Mutating a minibinder against DivK

The target is the polar-differentiation response regulator DivK from Pseudoalteromonas.

Target sequence: MCEEQTITPPDLNHLSILIAEDNALNTVIIKAMMEATNATLHFVTNGADAVEQFTALSPDLILMDIQIPKMDGMEACRRIKSENADVPIIAITANMMKNDVLNYHRIGFNSHIAKPIDKNVLYKTLKGFVDNSNVLDD

Starting binder sequence: SLSSAELKKIIEMVEKQIKDDRKREAKLRRKLKEAKERGDKEDEEEIEEQLKQIRSAQKNFKNLKKWLEALLAAAEAAAKAKRKKKQ

All structures and outcomes here are a model's predictions, plausible but unverified by measurement.

Does the binder mutation L64→Q make it bind more tightly or more loosely than the starting design? Far more tightly, the model predicts. On the binder's second helix, L64 rests against the target's I29. Glutamine keeps that contact and adds a hydrogen bond to the backbone of the target's I117. Leucine's side chain cannot make such a bond, so this probably explains the gain. The mutant becomes the current lead.

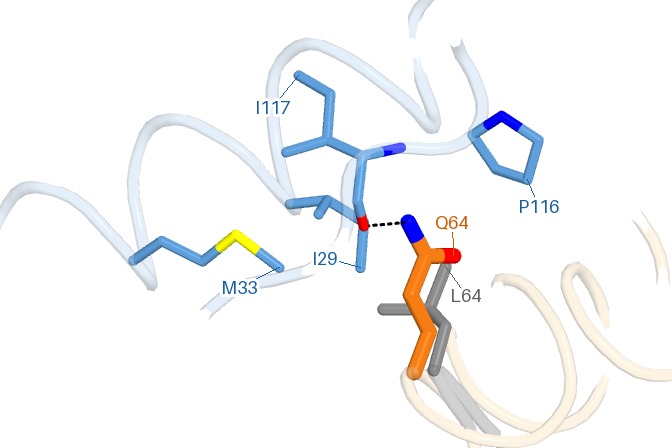
L64→Q, with the old side chain in gray, the new one in orange and the target's I29, M33, P116 and I117 in blue. Dashes in these pictures mark polar contacts in a single prediction; a bond that most other predictions lack is treated as absent in the text.

Would I10→F, F61→Y and W67→L together tighten or loosen the grip on the target? Tighten it, by prediction. On the first helix, I10 touches only the target's V28, whereas the broader F10 also reaches A24 and L25. On the second, Y61 stays against the target's P116, and L67 keeps the target's A32 and M33 but gives up K119. The binder's N60 gains contact with the target's D118, while the binder's N63 loses a hydrogen bond to it. Wider nonpolar coverage by F10 may help, though no mutation can be credited alone. All three join the current lead.

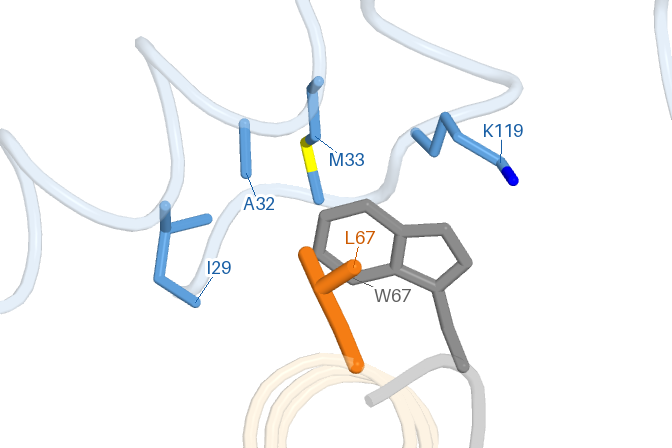
W67→L beside the target's I29, A32, M33 and K119.

Does the mutant with F10→W, E49→Y and A57→N hold on more tightly? Seemingly not; its predicted grip is far looser. In the current lead, F10 covers the target's A24, L25 and V28, while E49 and A57, on the second helix, meet the target's M97 and P116. The model cannot place the mutant reliably, so its contacts are unknown. Each replacement is larger, which makes crowding a possible cause. None is kept.

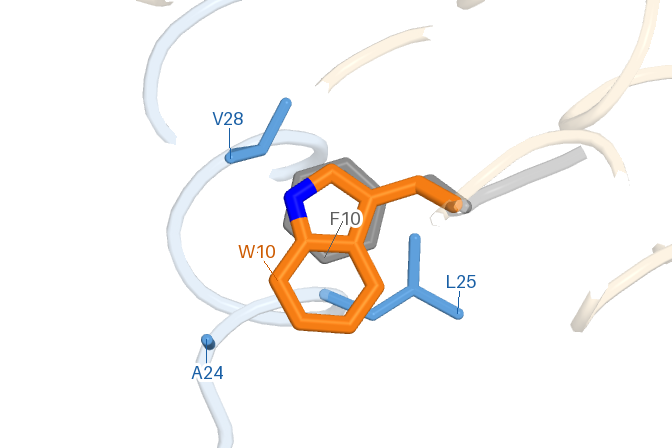
F10→W with the target's A24, L25 and V28.

True or false: L68→K would cost the binder some of its binding. True, and the computed loss is large. L68, on the second helix, lies against the target's I29, and with lysine there no convincing complex emerges. Since this mutation comes alone, the loss belongs to it. A charged group is costly to bury against a nonpolar side chain, which is the likely reason. The current lead keeps L68.

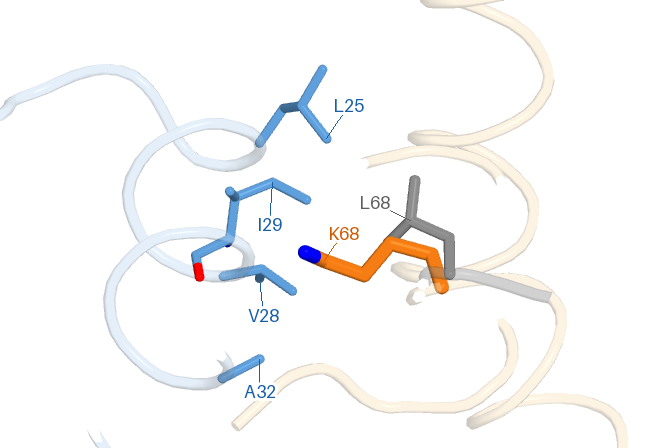
L68→K, laid onto the current lead's pose, near the target's L25, V28, I29 and A32.

Is the mutant with V14→Q, Y61→E and Q64→V a stronger binder? No, it is predicted to be much weaker, and it is set aside. V14, on the first helix, normally touches the target's L25, and Y61 the target's P116. The mutant's position on the target is uncertain, but its chemistry suggests two problems: polar groups replace side chains with nonpolar partners, and valine cannot reproduce Q64's hydrogen bond to the target's I117.

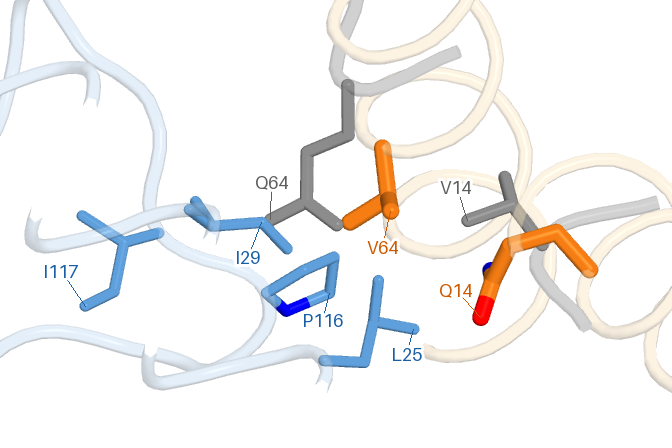
Q64→V and V14→Q among the target's L25, I29, P116 and I117.

With L2→Y, A57→V and L67→A, does the mutant bind more tightly or more loosely than the current lead? Much more loosely in the model, unfortunately. L2, in the binder's opening loop, contacts the target's V28, A57 meets the target's P116, and L67 spans the target's A32 and M33. There is no dependable new arrangement to compare. Alanine may be too short at 67, or the added bulk at 2 or 57 may fit poorly. The current lead stands.

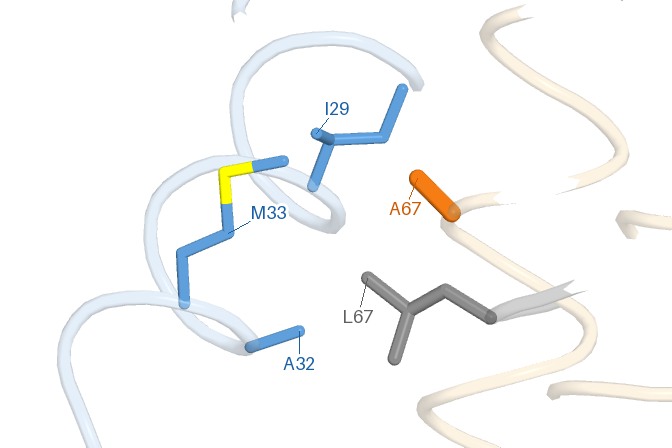
L67→A opposite the target's I29, A32 and M33.

Would M13→S, Y61→I and Q64→M tighten or loosen the grip? Loosen it greatly, the model suggests, so they are dropped. Beforehand, M13 on the first helix leans on the target's L25, Y61 on its P116 and Q64 on its I29. Afterwards the binder has no clear placement. Methionine is roughly as long as glutamine but lacks its amide, so losing the bond to the target's I117 is one plausible contribution.

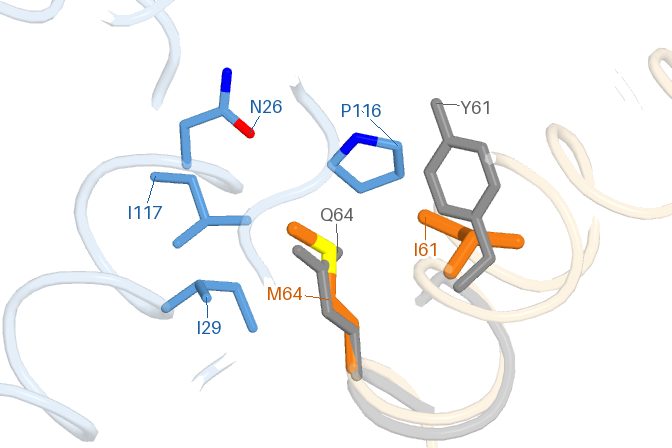
Q64→M and Y61→I with the target's N26, I29, P116 and I117.

Does the mutant carrying F10→D, K59→A and L71→I hold the target more tightly? Seemingly not; its modelled hold weakens sharply. Where F10 covers the target's A24, L25 and V28, aspartate reaches only L25. On the second helix, A59 loses lysine's faint contact with the target's E4, and I71 grazes the target's A32 as leucine does. The likeliest culprit is a small, charged residue replacing a ring on a nonpolar patch, though it is not tested alone. The current lead is unchanged.

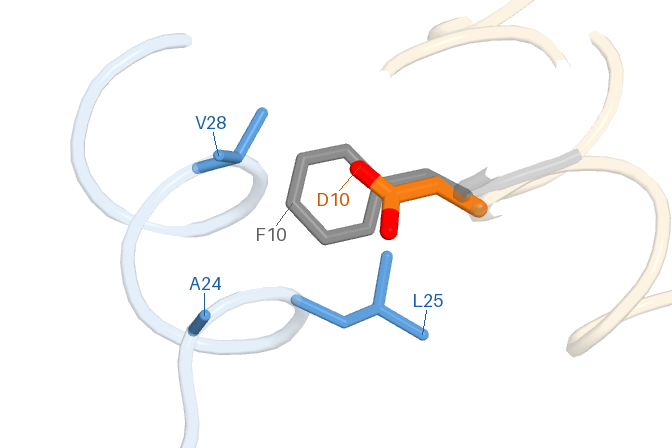
F10→D beside the target's A24, L25 and V28.

True or false: E49→L, N60→E and N63→S would cost some binding. True, much of the predicted binding is lost, and the mutant is discarded. On the second helix, N60 hydrogen-bonds to the backbone of the target's P116. Glutamate still touches the target's P116 and D118, but it loses that bond and brings a negative charge close to D118's own. The binder's Q64 also loses its bond to the target's I117. L49 retains contact with the target's M97, while S63 gives up a light touch on D118. Charge repulsion and the missing backbone bonds offer a reasonable explanation.

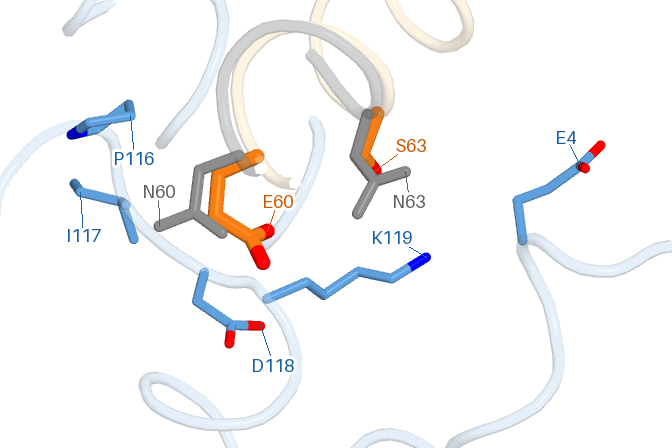
N60→E and N63→S near the target's E4, P116, I117, D118 and K119.

Is the mutant with L2→P, M13→E and K23→A a stronger binder? Yes, it is expected to be stronger. P2 touches the target's V28 as leucine does, and E13 touches the target's L25 as methionine does. Position 23, on the first helix, has no lasting contact with the target before or after. The contacts therefore do not explain the gain. All three mutations are carried into the current lead.

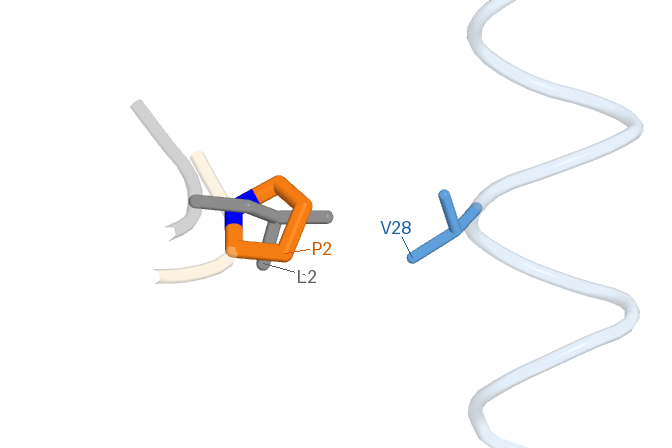
L2→P next to the target's V28.

Do Y61→H, L67→V and L68→Y make binding tighter or looser than in the current lead? Far looser, according to the model, which finds no trustworthy fit. Y61 ordinarily meets the target's P116, L67 its A32 and M33, and L68 now both its L25 and I29. Valine shortens one leucine's reach and tyrosine adds bulk in place of the other, so the binder may no longer match this nonpolar surface. The mutations are not kept.

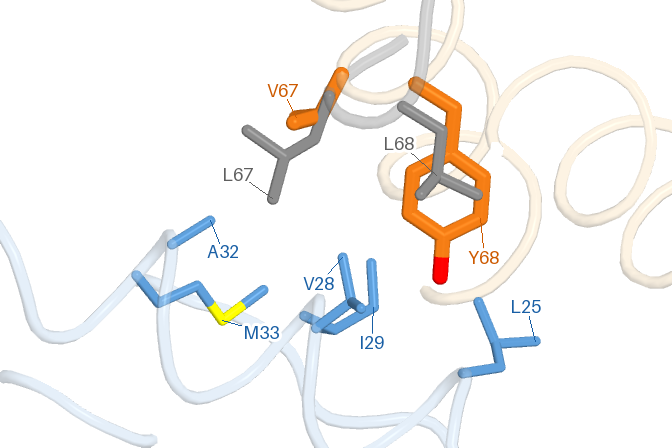
L68→Y and L67→V, laid onto the current lead's pose, with the target's L25, V28, I29, A32 and M33.

Would A74→R tighten or loosen the grip? Neither, likely; predicted binding is about the same. A74, further along the second helix, makes no regular contact, and the longer arginine just brushes the target's E35. Opposite charges attract, but so glancing an encounter, presumably exposed to water, may be worth little. The current lead keeps alanine.

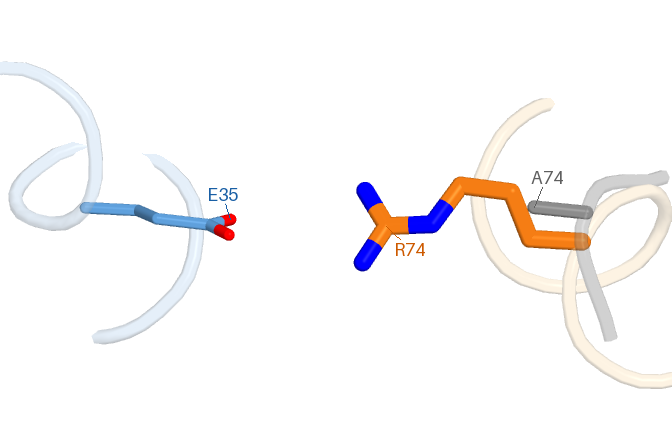
A74→R and the target's E35.

Does the Q50→Y mutant hold on more tightly? Seemingly not; its computed grip stays similar. Q50, on the second helix, has no steady partner on the target, whereas tyrosine settles against the target's M97. Perhaps this loop methionine is too exposed or mobile to reward extra packing. An added contact need not bring a gain, and Q50 stays.

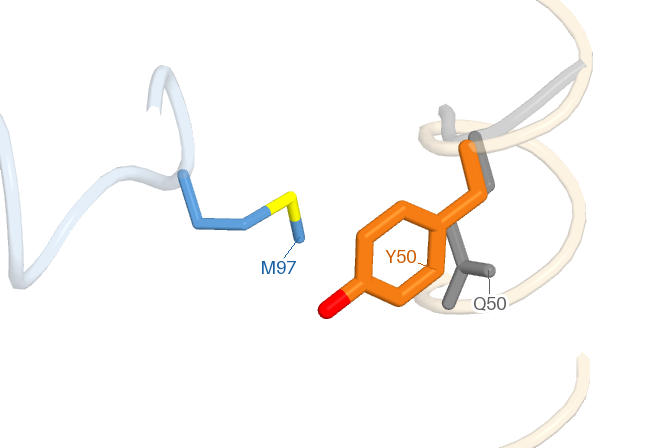
Q50→Y and the target's M97.

True or false: Y61→M, Q64→L and L71→D would weaken binding. True, the model predicts a large loss and cannot settle on a bound arrangement. The mutations remove the ring beside the target's P116 and the amide that bonds to its I117. They also put a charge where L71 skims the target's V28 and A32. Leucine at 64 has already fared much worse than glutamine in a direct comparison, so it probably contributes here. The current lead stands.

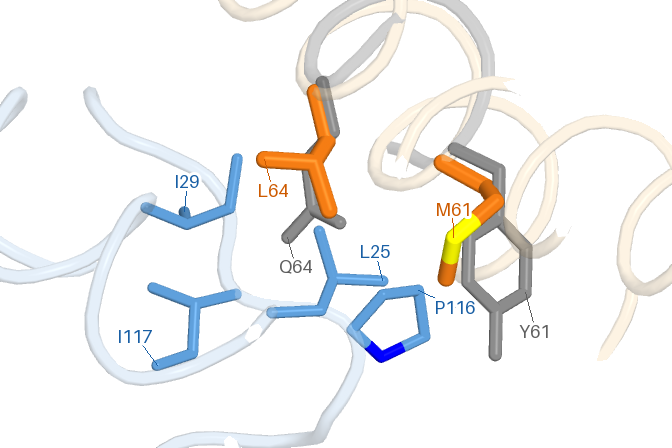
Q64→L and Y61→M, laid onto the current lead's pose, with the target's L25, I29, P116 and I117.

Is the mutant with E49→Y, Q53→W and L68→Y a stronger binder? No, it is modelled as far weaker and goes no further. In the current lead, E49 only grazes the target's M97, while Q53, on the same helix, lies against the target's M96 and hydrogen-bonds to its backbone. L68 contacts the target's L25 and I29. The new contacts cannot be read with confidence, but large rings could disrupt the bond at 53 or the packing at 68.

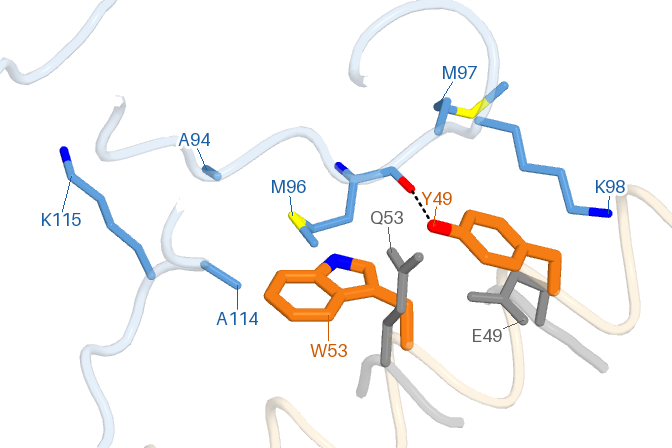
Q53→W and E49→Y near the target's A94, M96, M97, K98, A114 and K115.

How does the mutant with Y61→F, N63→L and L71→S bind, more tightly or more loosely than the current lead? Much more loosely, by prediction, so it is dropped. F61 keeps the contact with the target's P116, but position 63 loses its slight touch on the target's D118, and position 71 no longer skims the target's V28 and A32. The binder's Q64, though unmutated, loses its hydrogen bond to the target's I117. That indirect loss may matter most, and it suggests that the bond depends on its surroundings.

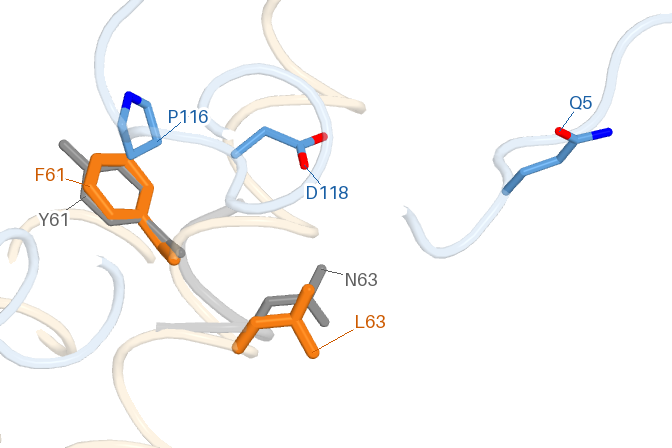
Y61→F and N63→L with the target's Q5, P116 and D118.

Would E13→R, N60→Y and Y61→M tighten or loosen the grip? Loosen it, and by a wide predicted margin. E13 normally touches the target's L25, while N60 and Y61 both meet the target's P116. The mutant has no reliable docking position. Tyrosine at 60 is unlikely to reproduce the backbone hydrogen bond of the compact asparagine, although the other mutations may share the blame. None is carried forward.

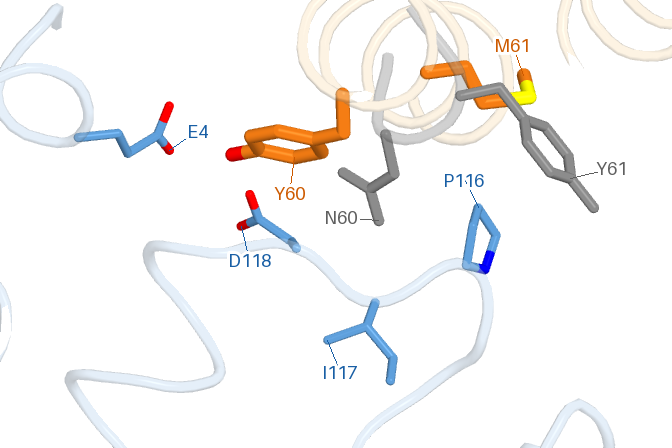
N60→Y and Y61→M beside the target's E4, P116, I117 and D118.

Does the mutant with A57→F, N60→E and L68→V hold on more tightly? Seemingly not; its expected grip is far weaker, and its placement is unresolved. A57 and N60 sit against the target's P116 in the current lead, and L68 against the target's L25 and I29. Phenylalanine may crowd the proline, glutamate may again repel the target's D118, and valine may fall short of leucine's partners. The current lead is retained.

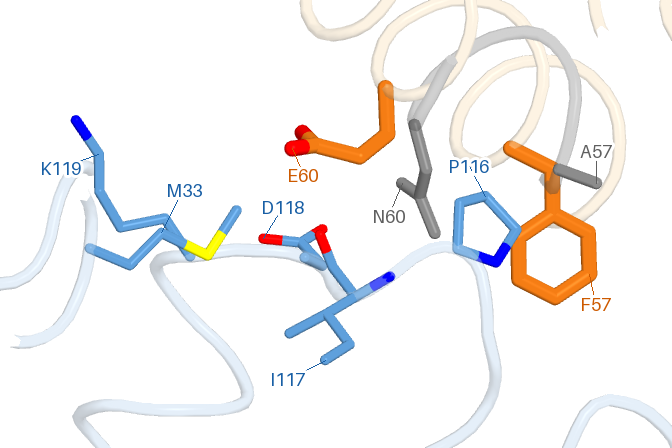
N60→E and A57→F among the target's M33, P116, I117, D118 and K119.

True or false: V14→L, Q53→Y and L68→A would cost the binder some of its hold. True, the predicted cost is large, and the mutant is set aside. V14 and L68 share the target's L25 as a partner, and Q53 bonds to the backbone of the target's M96. With no credible new complex, the cause remains a guess: alanine removes most of the nonpolar side chain at 68, and tyrosine may forfeit the bond at 53.

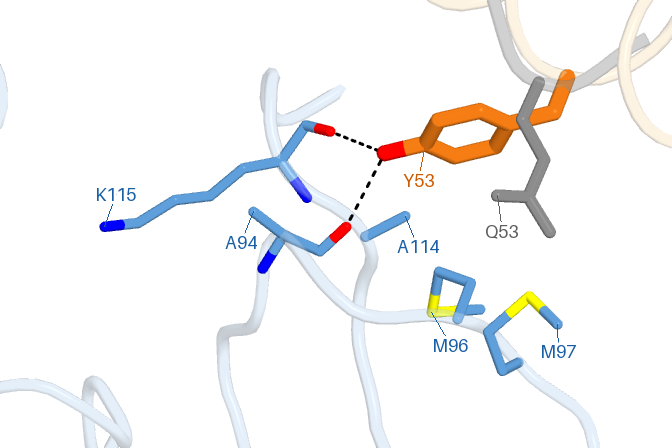
Q53→Y with the target's A94, M96, M97, A114 and K115.

The best design overall carries L2→P, I10→F, M13→E, K23→A, F61→Y, L64→Q and W67→L. It is predicted to bind far better than the starting design, and its interface is modelled with confidence.

Final binder sequence: SPSSAELKKFIEEVEKQIKDDRAREAKLRRKLKEAKERGDKEDEEEIEEQLKQIRSAQKNYKNQKKLLEALLAAAEAAAKAKRKKKQ

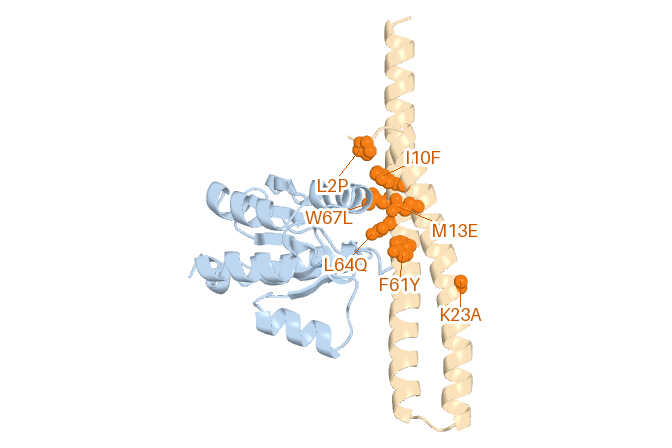
The whole final complex, with the target in pale blue, the binder in pale orange and the side chains that differ from the start as orange spheres.

The predictions favor a binder that offers amide side chains to the backbone of DivK's loops. The binder's Q64, bonded to the target's I117, has the clearest support. Alongside it, N60 bonds to the target's P116 and Q53 to the target's M96. A small A57 and an aromatic Y61 complete the binder's packing around that proline.

They also favor well-sized nonpolar side chains over the target's helical patch of A24, L25, V28, I29, A32 and M33. The binder supplies F10, V14, L67 and L68, with P2 and the charged E13 also in contact. Most of these preferences are tentative, because they come from mutations made in groups.

The predictions argue directly against lysine at binder position 68. Less directly, they warn against acidic residues at 10 or 60, large rings at 53, added bulk at 57, shorter side chains at 67 or 68, and anything that disturbs the hydrogen bond from 64. Extra contacts from positions 50 and 74 bring no predicted benefit.